# Minibinder mutations against a Streptomyces DUF4262 protein

The target is a DUF4262 domain-containing protein from Streptomyces.

Target sequence: MSADQFDFMTEYLYRAARTIGEHGYIVQPVVSDGHSAPYSYTIGLHQSHGYELVMTGLGPEVANGVLHNLVERFKDSAGPAPDVSLDGVLADGFQVRMRRVGSLKDFSLHRAIFGDDSRPPYWQVVWPDTAGVFPPDPGCSISVEGQPLL

Starting minibinder: QRIISPDSPLYKEAKIYIKAFKRIKDDPDLSEKARKIIKEILEIDENEELTEEVIEKIRRVIYELKGTGDELKLLRALIQVFKQ

Predicted starting complex, target first:
Amino acid sequence: MSADQFDFMTEYLYRAARTIGEHGYIVQPVVSDGHSAPYSYTIGLHQSHGYELVMTGLGPEVANGVLHNLVERFKDSAGPAPDVSLDGVLADGFQVRMRRVGSLKDFSLHRAIFGDDSRPPYWQVVWPDTAGVFPPDPGCSISVEGQPLL
Amino acid sequence: QRIISPDSPLYKEAKIYIKAFKRIKDDPDLSEKARKIIKEILEIDENEELTEEVIEKIRRVIYELKGTGDELKLLRALIQVFKQ
């Protein structure tokens, strides 16, 4: 084994910890195993913004870009509100829509890091189909399995 | 055997991991194997040069913690080291 650098897992832990510790948050991807939609969520954002963000159904590279963009846009504002649509985040004039998350059943990593008493609101960033229609609106071509609403 | 340069990123990272290990060394839920290797790392005098042997021990602790599902304890400790 080379002593030039640590392996991938070791480097990931170091970078994640440094980013959260020094910069406040990271975006954590969870890739699809072929049976459930991928999702990405912030860890630590509540410390600066008072909430966390989550996005389902898109690959980690796109979701990472969208979430970081929104964090920056919300830095000096009141933040997300129910059903507010935002342009300039997706290409070609497509918008995203903010949705308050109803249940936090799978975000145990947050509690492991910040304690069981840390229960910030989560906002889901919802993306539309190619006709600009959002789930759960009628006529949306994105299935519940393709973009689960939390 | 080989000594890690104090100016290298590897040296700086290793020192951070050692600080994090100090924070978890007494956790009763860690495996005996992880606690033993952590103890060996922490018994090394801070004034001594950092060697490839120590780097390998750090890797082995991390692999043990991953294998027992305890890597989040290390992540939490690392975050605290960077916050200070």

All structures and binding effects described here are model predictions, not experimental measurements.

## Round 1: Ala14Gln+Leu75Val+Phe82Gln

In binder helix 4, Leu75 rests on target Leu13, Ala17 and Ile113, while Phe82 covers target Tyr14, Ala17, Arg18, Gly21 and Glu22. Ala14, in binder helix 1, grazes target Phe6.

The result is a large predicted loss, and the starting design stays the baseline. The variant has no reliable pose, perhaps because the helix 4 mutations remove hydrophobic surface.

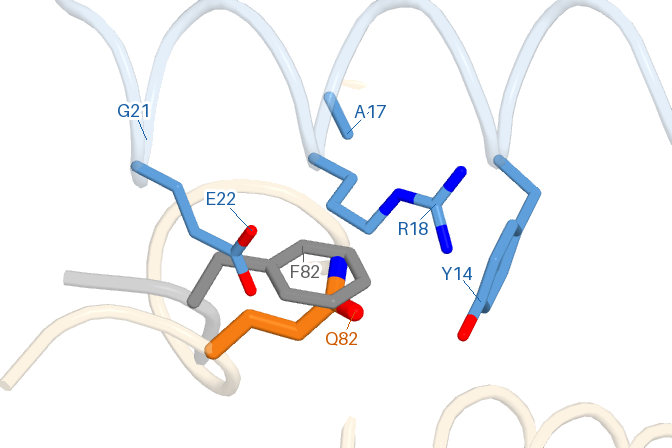
Phe82Gln overlaid on the baseline pose, with the old side chain gray, the new one orange, and target Tyr14, Ala17, Arg18, Gly21 and Glu22 blue. The close-ups each come from a single predicted structure, whose polar contacts are dashed; the description keeps to bonds found in a majority of the models.

## Round 2: Leu10Tyr+Ala14Leu+Ile16Leu

Along binder helix 1, Leu10 lies against target Ala3 through Phe6, Ala14 skims target Phe6, and Ile16 meets target Tyr14.

A large predicted loss follows. Binder Leu14 now packs against target Phe6, but the new residues at 10 and 16 hardly reach the target, and binder Ile55 loses that phenylalanine. The added bulk may disturb the fit around it.

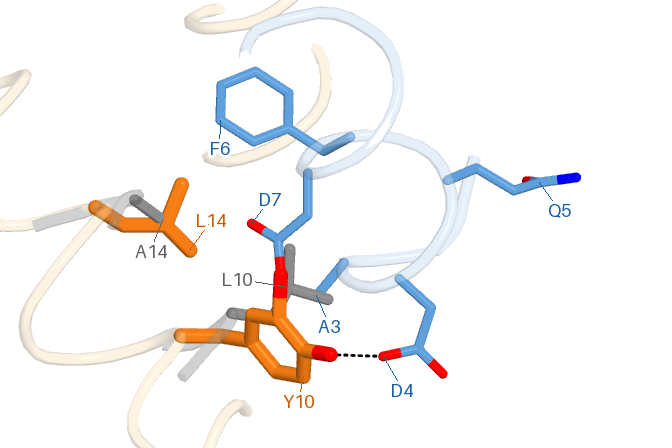
Leu10Tyr+Ala14Leu beside target Ala3 through Asp7.

## Round 3: Glu71Gly+Leu72Tyr

In binder helix 4, Glu71 has no lasting target contact, and Leu72 touches target Leu109 and Ala112.

The pair gives a predicted gain and becomes the baseline. Binder Tyr72 settles on target Gly115, while Gly71 still has no partner. A flat ring may suit the exposed backbone of a glycine, though either mutation could be responsible.

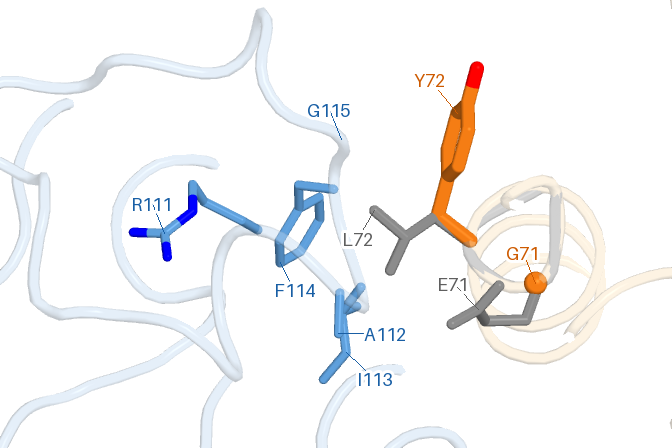
Glu71Gly+Leu72Tyr near target Arg111 through Gly115, with the old binder overlaid on the new pose.

## Round 4: Ile55Leu+Ile79Thr+Phe82Ile

Ile55, in binder helix 3, contacts target Phe6. Binder Ile79, in helix 4, sits against target Ala17, Ile20 and Phe114, and Phe82 lies along the target helix from Tyr14 to Glu22.

The predicted loss is large, with no dependable binding pose. A polar threonine and the missing ring probably leave this stretch of the target poorly covered.

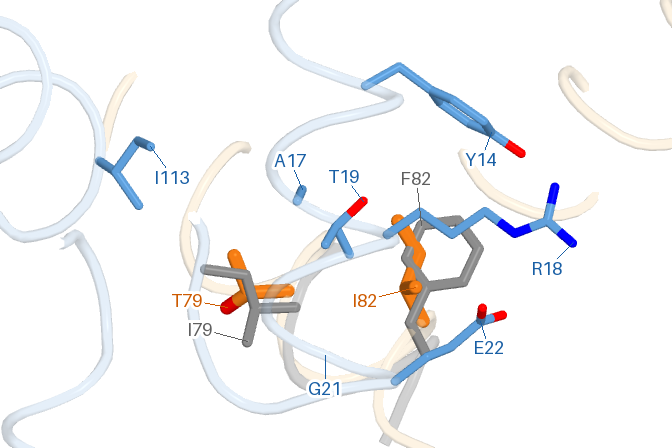
Ile79Thr+Phe82Ile overlaid on the baseline pose near target Tyr14, Ala17, Gly21 and Ile113.

## Round 5: Ile16Leu+Ile58Leu

Binder Ile16 touches target Tyr14, and Ile58, in binder helix 3, touches target Phe6.

Swapping both for leucine brings a large predicted loss. Neither leucine holds a target contact, and a new salt bridge from binder Lys66 to target Glu11 does not compensate. Since size and hydrophobicity hardly change, side-chain branching likely matters at one or both sites.

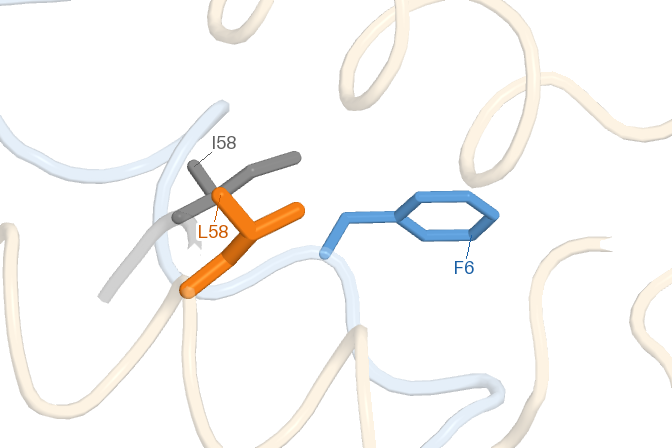
Ile58Leu beside target Phe6.

## Round 6: Tyr72Val+Leu78Ile+Ile79Trp

On binder helix 4, Tyr72 meets target Gly115, Leu78 meets target Tyr14 and Ala17, and Ile79 meets target Ala17, Ile20 and Phe114.

This variant shows a large predicted loss and cannot be placed with confidence. Tryptophan may be too big for its site, and the two new β-branched residues may sit poorly in the helix.

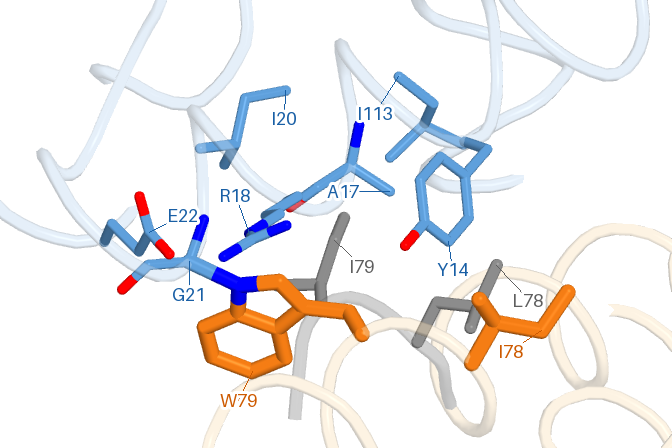
Leu78Ile+Ile79Trp with target Tyr14, Ala17, Ile20 and Ile113.

## Round 7: Leu75Thr+Arg76Tyr+Lys83Arg

Binder Leu75 contacts target Leu13 and Ile113, and its neighbor Arg76 shares the latter. At the end of binder helix 4, Lys83 rests on target Gly21 and hydrogen-bonds to target Gln47.

A predicted gain makes this the baseline. Binder Thr75 keeps target Ile113, Arg83 preserves the lysine's contacts, and Tyr76 reaches target Phe114 and hydrogen-bonds to target Gln47. Binder Arg59 and Tyr63 also gain hydrogen bonds, so better polar pairing may contribute.

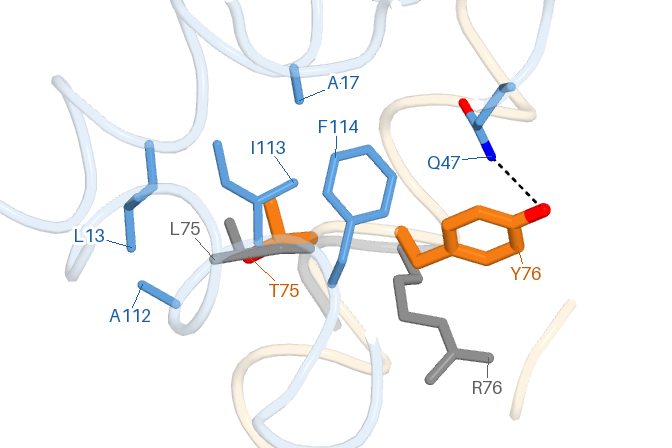
Leu75Thr+Arg76Tyr with target Leu13, Gln47, Ile113 and Phe114.

## Round 8: Tyr17Phe+Ile55Leu+Glu56Gln

Tyr17, in binder helix 1, contacts target Phe6 and Tyr14. In binder helix 3, Ile55 meets target Ala3 and Phe6, and Glu56 brushes the target's N-terminus.

Predicted binding is about unchanged, so the baseline stands. Binder Phe17 keeps both aromatic partners and adds target Thr10, Leu55 retains target Phe6, and Gln56 has no stable contact. The tyrosine hydroxyl appears dispensable here.

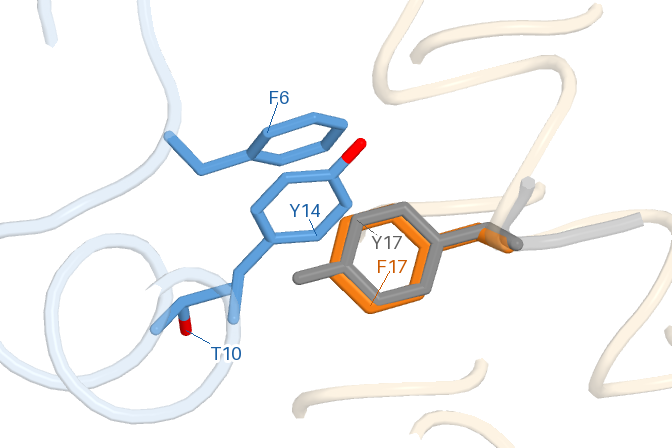
Tyr17Phe with target Phe6, Thr10 and Tyr14.

## Round 9: Lys66Phe+Tyr76Arg+Arg83Lys

Lys66, in binder helix 3, forms a salt bridge with target Asp7 and a hydrogen bond with target Thr10. Binder Tyr76 and Arg83, which revert to their starting residues, both bond to target Gln47 and touch target Phe114 and Gly21, respectively.

The combination yields a predicted gain and is carried forward. Binder Phe66 packs against target Leu13, Arg76 keeps only target Phe114, and Lys83 keeps both partners. Binder Thr75 now hydrogen-bonds to the backbone of target Ile113. This bond and the new hydrophobic packing plausibly outweigh the lost polar contacts.

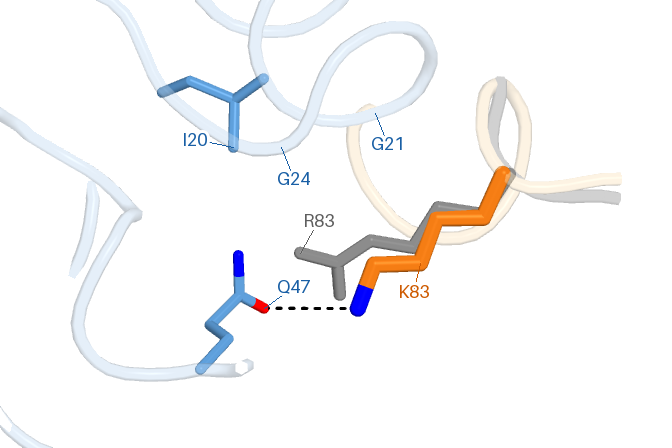
Arg83Lys with target Ile20, Gly21, Gly24 and Gln47.

## Round 10: Arg59Leu+Tyr72Phe

Arg59, in binder helix 3, hydrogen-bonds to the backbone of target Gln5 and leans on target Phe6. Binder Tyr72 covers target Phe114 and Gly115.

The outcome is a large predicted loss. Binder Phe72 retains only target Gly115, Leu59 disengages, and binder Leu10 and Tyr17 both lose target Phe6. The arginine may help hold the target's N-terminal loop in place.

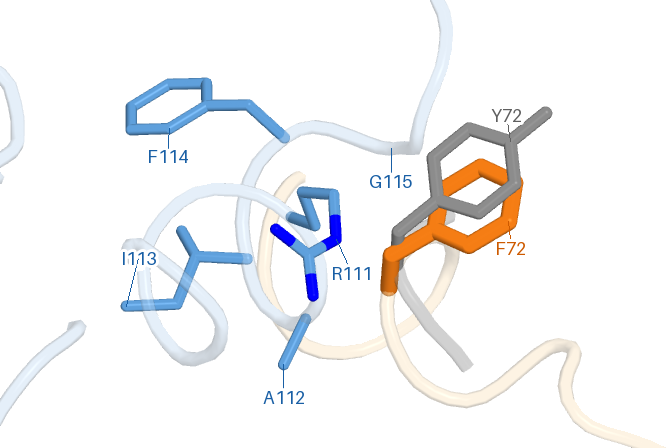
Tyr72Phe beside target Arg111 through Gly115.

## Round 11: Tyr72Ile+Arg76Ile

Binder Tyr72 and Arg76 both touch target Phe114, and the tyrosine also reaches target Gly115.

Two isoleucines produce a large predicted loss. Binder Ile72 keeps the same partners, but Ile76 only grazes target Ile113, and binder Leu10 loses target Asp4 and Phe6. Shorter, β-branched side chains may shift how the binder sits.

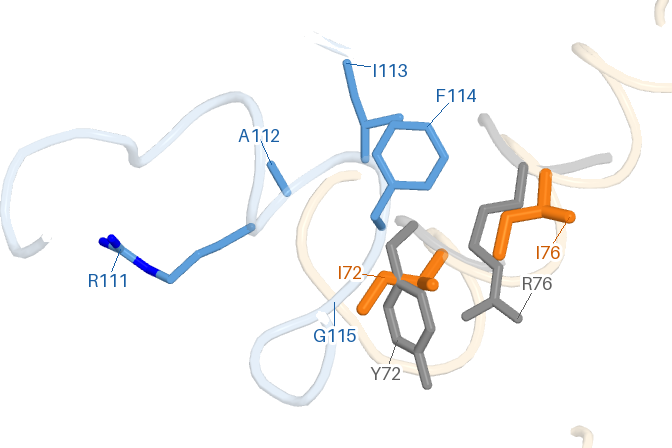
Tyr72Ile+Arg76Ile beside target Arg111 through Gly115.

## Round 12: Pro6Lys+Tyr72Phe+Thr75Leu

Pro6 lies in a binder loop without a stable target contact. Binder Tyr72 covers target Phe114 and Gly115, while Thr75 touches target Leu13 and Ile113 and bonds to the latter's backbone.

Together the mutations cause a large predicted loss. Packing partners are unchanged and binder Lys6 finds none, but leucine cannot make the threonine's hydrogen bond. Removing proline may also loosen the loop.

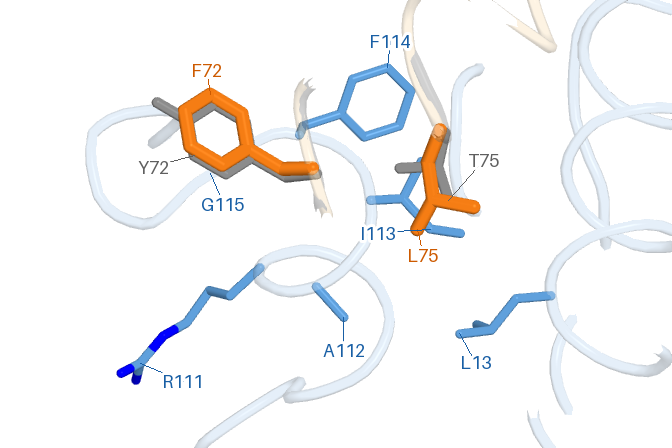
Tyr72Phe+Thr75Leu with target Leu13 and Arg111 through Gly115.

## Round 13: Glu13Trp+Phe82Lys

Glu13, in binder helix 1, touches target Tyr14 and sits near the like-charged target Glu11. Binder Phe82 spans target Tyr14, Ala17, Arg18 and Gly21.

There is a large predicted loss, and no trustworthy pose emerges. Lysine would put a positive charge beside target Arg18 in place of a broad ring, which is a likely cause, though the tryptophan may contribute.

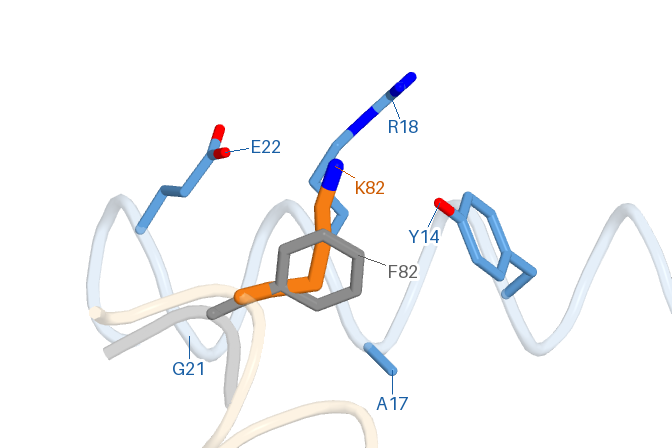
Phe82Lys overlaid on the baseline pose near target Tyr14, Ala17, Arg18 and Gly21.

## Round 14: Arg2His+Phe82Gln

Arg2, in the binder's N-terminal loop, forms a salt bridge with target Asp4. Binder Phe82 occupies the patch between target Tyr14 and Gly21.

This pair incurs a large predicted loss. Binder His2 drops the salt bridge, and Gln82 touches target Arg18, Gly21 and Glu22 but leaves target Tyr14 and Ala17. Glutamine seems poorly suited to the patch's hydrophobic side.

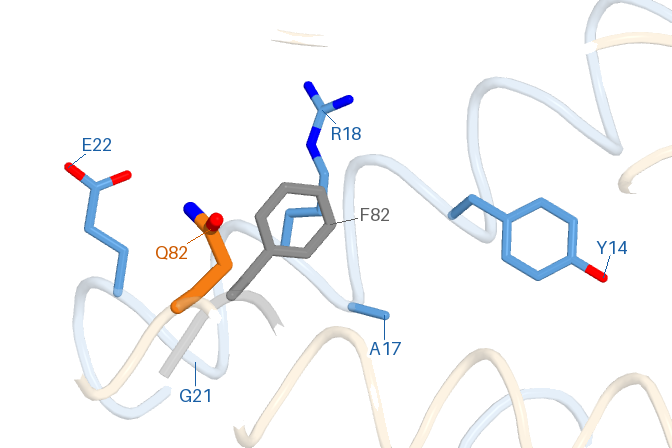
Phe82Gln with target Tyr14, Ala17, Arg18, Gly21 and Glu22.

## Round 15: Tyr72Phe+Thr75Leu

Binder Tyr72 lies on target Phe114 and Gly115, and Thr75 contacts target Leu13 and Ile113, including the backbone hydrogen bond.

The result is a predicted loss. Binder Phe72 moves to target Ala112, and Leu75 keeps its packing without the bond, suggesting that one or both hydroxyls help. The loss is milder than in round 12, which points to an added cost from Pro6Lys there.

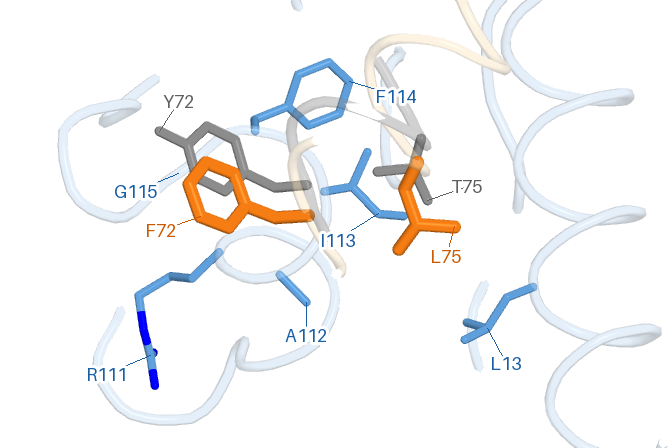
Tyr72Phe+Thr75Leu near target Leu13 and Arg111 through Gly115.

## Round 16: Leu10Phe+Leu78Glu

Binder Leu10 contacts target Asp4 and Phe6, and binder Leu78 contacts target Tyr14 and Ala17.

A large predicted loss leaves the pose uncertain. Burying glutamate against a hydrophobic surface is probably costly, and phenylalanine may crowd the target's loop.

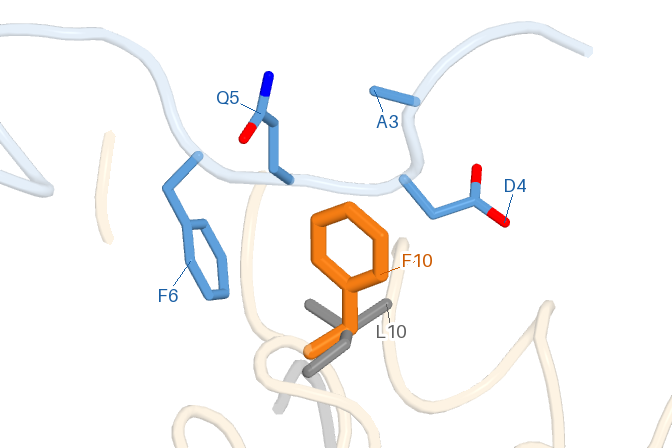
Leu10Phe overlaid on the baseline pose near target Ala3 through Phe6.

## Round 17: Ile58Tyr+Lys83Leu

Binder Ile58 sits against target Phe6, while binder Lys83 touches target Gly21 and bonds to target Gln47.

The predicted loss is large, and the complex has no convincing pose. Tyrosine may overfill the space beside target Phe6, and leucine's side chain cannot hydrogen-bond.

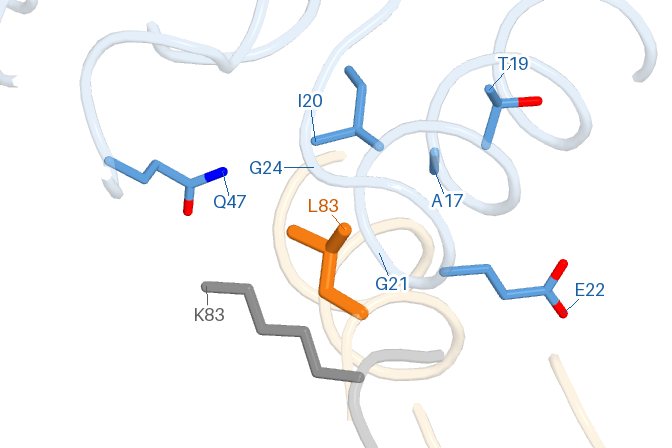
Lys83Leu overlaid on the baseline pose near target Ile20, Gly21 and Gln47.

## Round 18: Arg2Lys+Glu13His+Phe82Leu

Binder Arg2 pairs with target Asp4, Glu13 lies by target Glu11 and Tyr14, and Phe82 covers target Tyr14, Ala17, Arg18 and Gly21.

These mutations give a large predicted loss. Binder His13 gains target Phe6 and a hydrogen bond to target Glu11, but Lys2 loses the salt bridge and Leu82 falls short of target Gly21. Keeping charge and hydrophobicity seems insufficient without the original shapes.

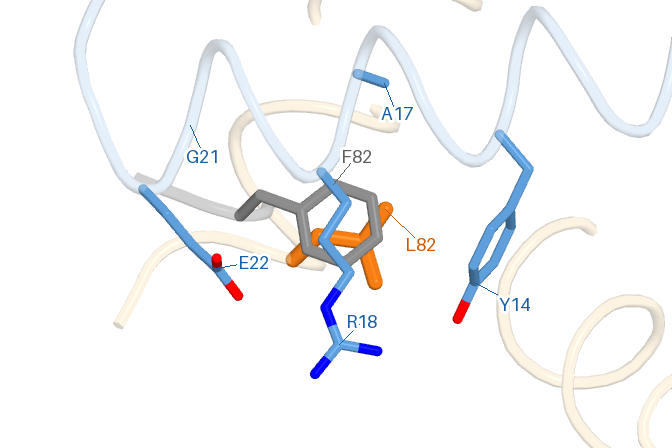
Phe82Leu with target Tyr14, Ala17, Arg18 and Gly21.

## Round 19: Lys12Ala+Ile55Phe+Lys83Arg

Lys12, in binder helix 1, only brushes target Tyr14. Binder Ile55 meets target Phe6, and Lys83 meets target Gly21 and Gln47.

With no clear predicted gain or loss, the baseline is kept. Binder Ala12 has no stable contact, Phe55 adds target Met1, and Arg83 keeps target Gly21 without the hydrogen bond. These small effects may cancel.

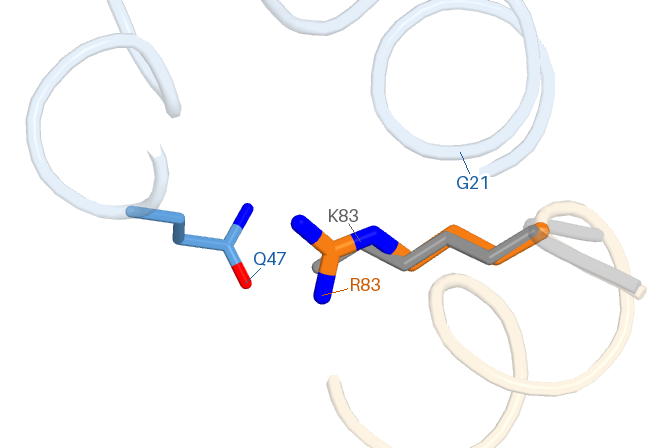
Lys83Arg with target Gly21 and Gln47.

## Final design: Lys66Phe+Glu71Gly+Leu72Tyr+Leu75Thr

The round 9 design is the best overall, with a large predicted gain over the start and a confidently modelled interface.

Final sequence: QRIISPDSPLYKEAKIYIKAFKRIKDDPDLSEKARKIIKEILEIDENEELTEEVIEKIRRVIYELFGTGDGYKLTRALIQVFKQ

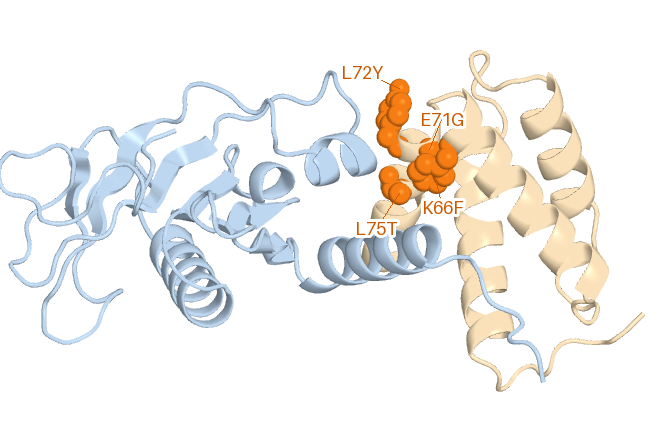
The final complex, with the target pale blue, the binder pale orange, and side chains that differ from the start as orange spheres.

## What this target wants from a binder

The predictions favor close hydrophobic packing on target Phe6 and along the target helix from Thr10 to Gly21. Because mutations come in groups, preferences at single positions are inferences.

Around target Phe6, they favor binder Leu10 and Ile58, an aromatic ring at 17, and Arg59 for its backbone hydrogen bond, with binder Arg2 pairing with target Asp4 nearby. Binder position 55 appears tolerant of leucine or phenylalanine.

Along the target helix, they favor binder Ile16, Phe66, Leu78, Ile79 and Phe82, with lysine or arginine at 83. Every variant that replaces Phe82 shows a large predicted loss. Near target Ile113 to Gly115, they favor binder Tyr72, introduced alongside Gly71, the hydroxyl of Thr75, and a long side chain such as arginine or tyrosine at 76.

The predictions argue against polar or charged residues at binder positions 78, 79 and 82, larger rings at 10, 58 and 79, and lysine in place of Pro6. Even the paired isoleucine-to-leucine swaps at 16 and 58 are disfavored, so shape appears to matter as well as hydrophobicity.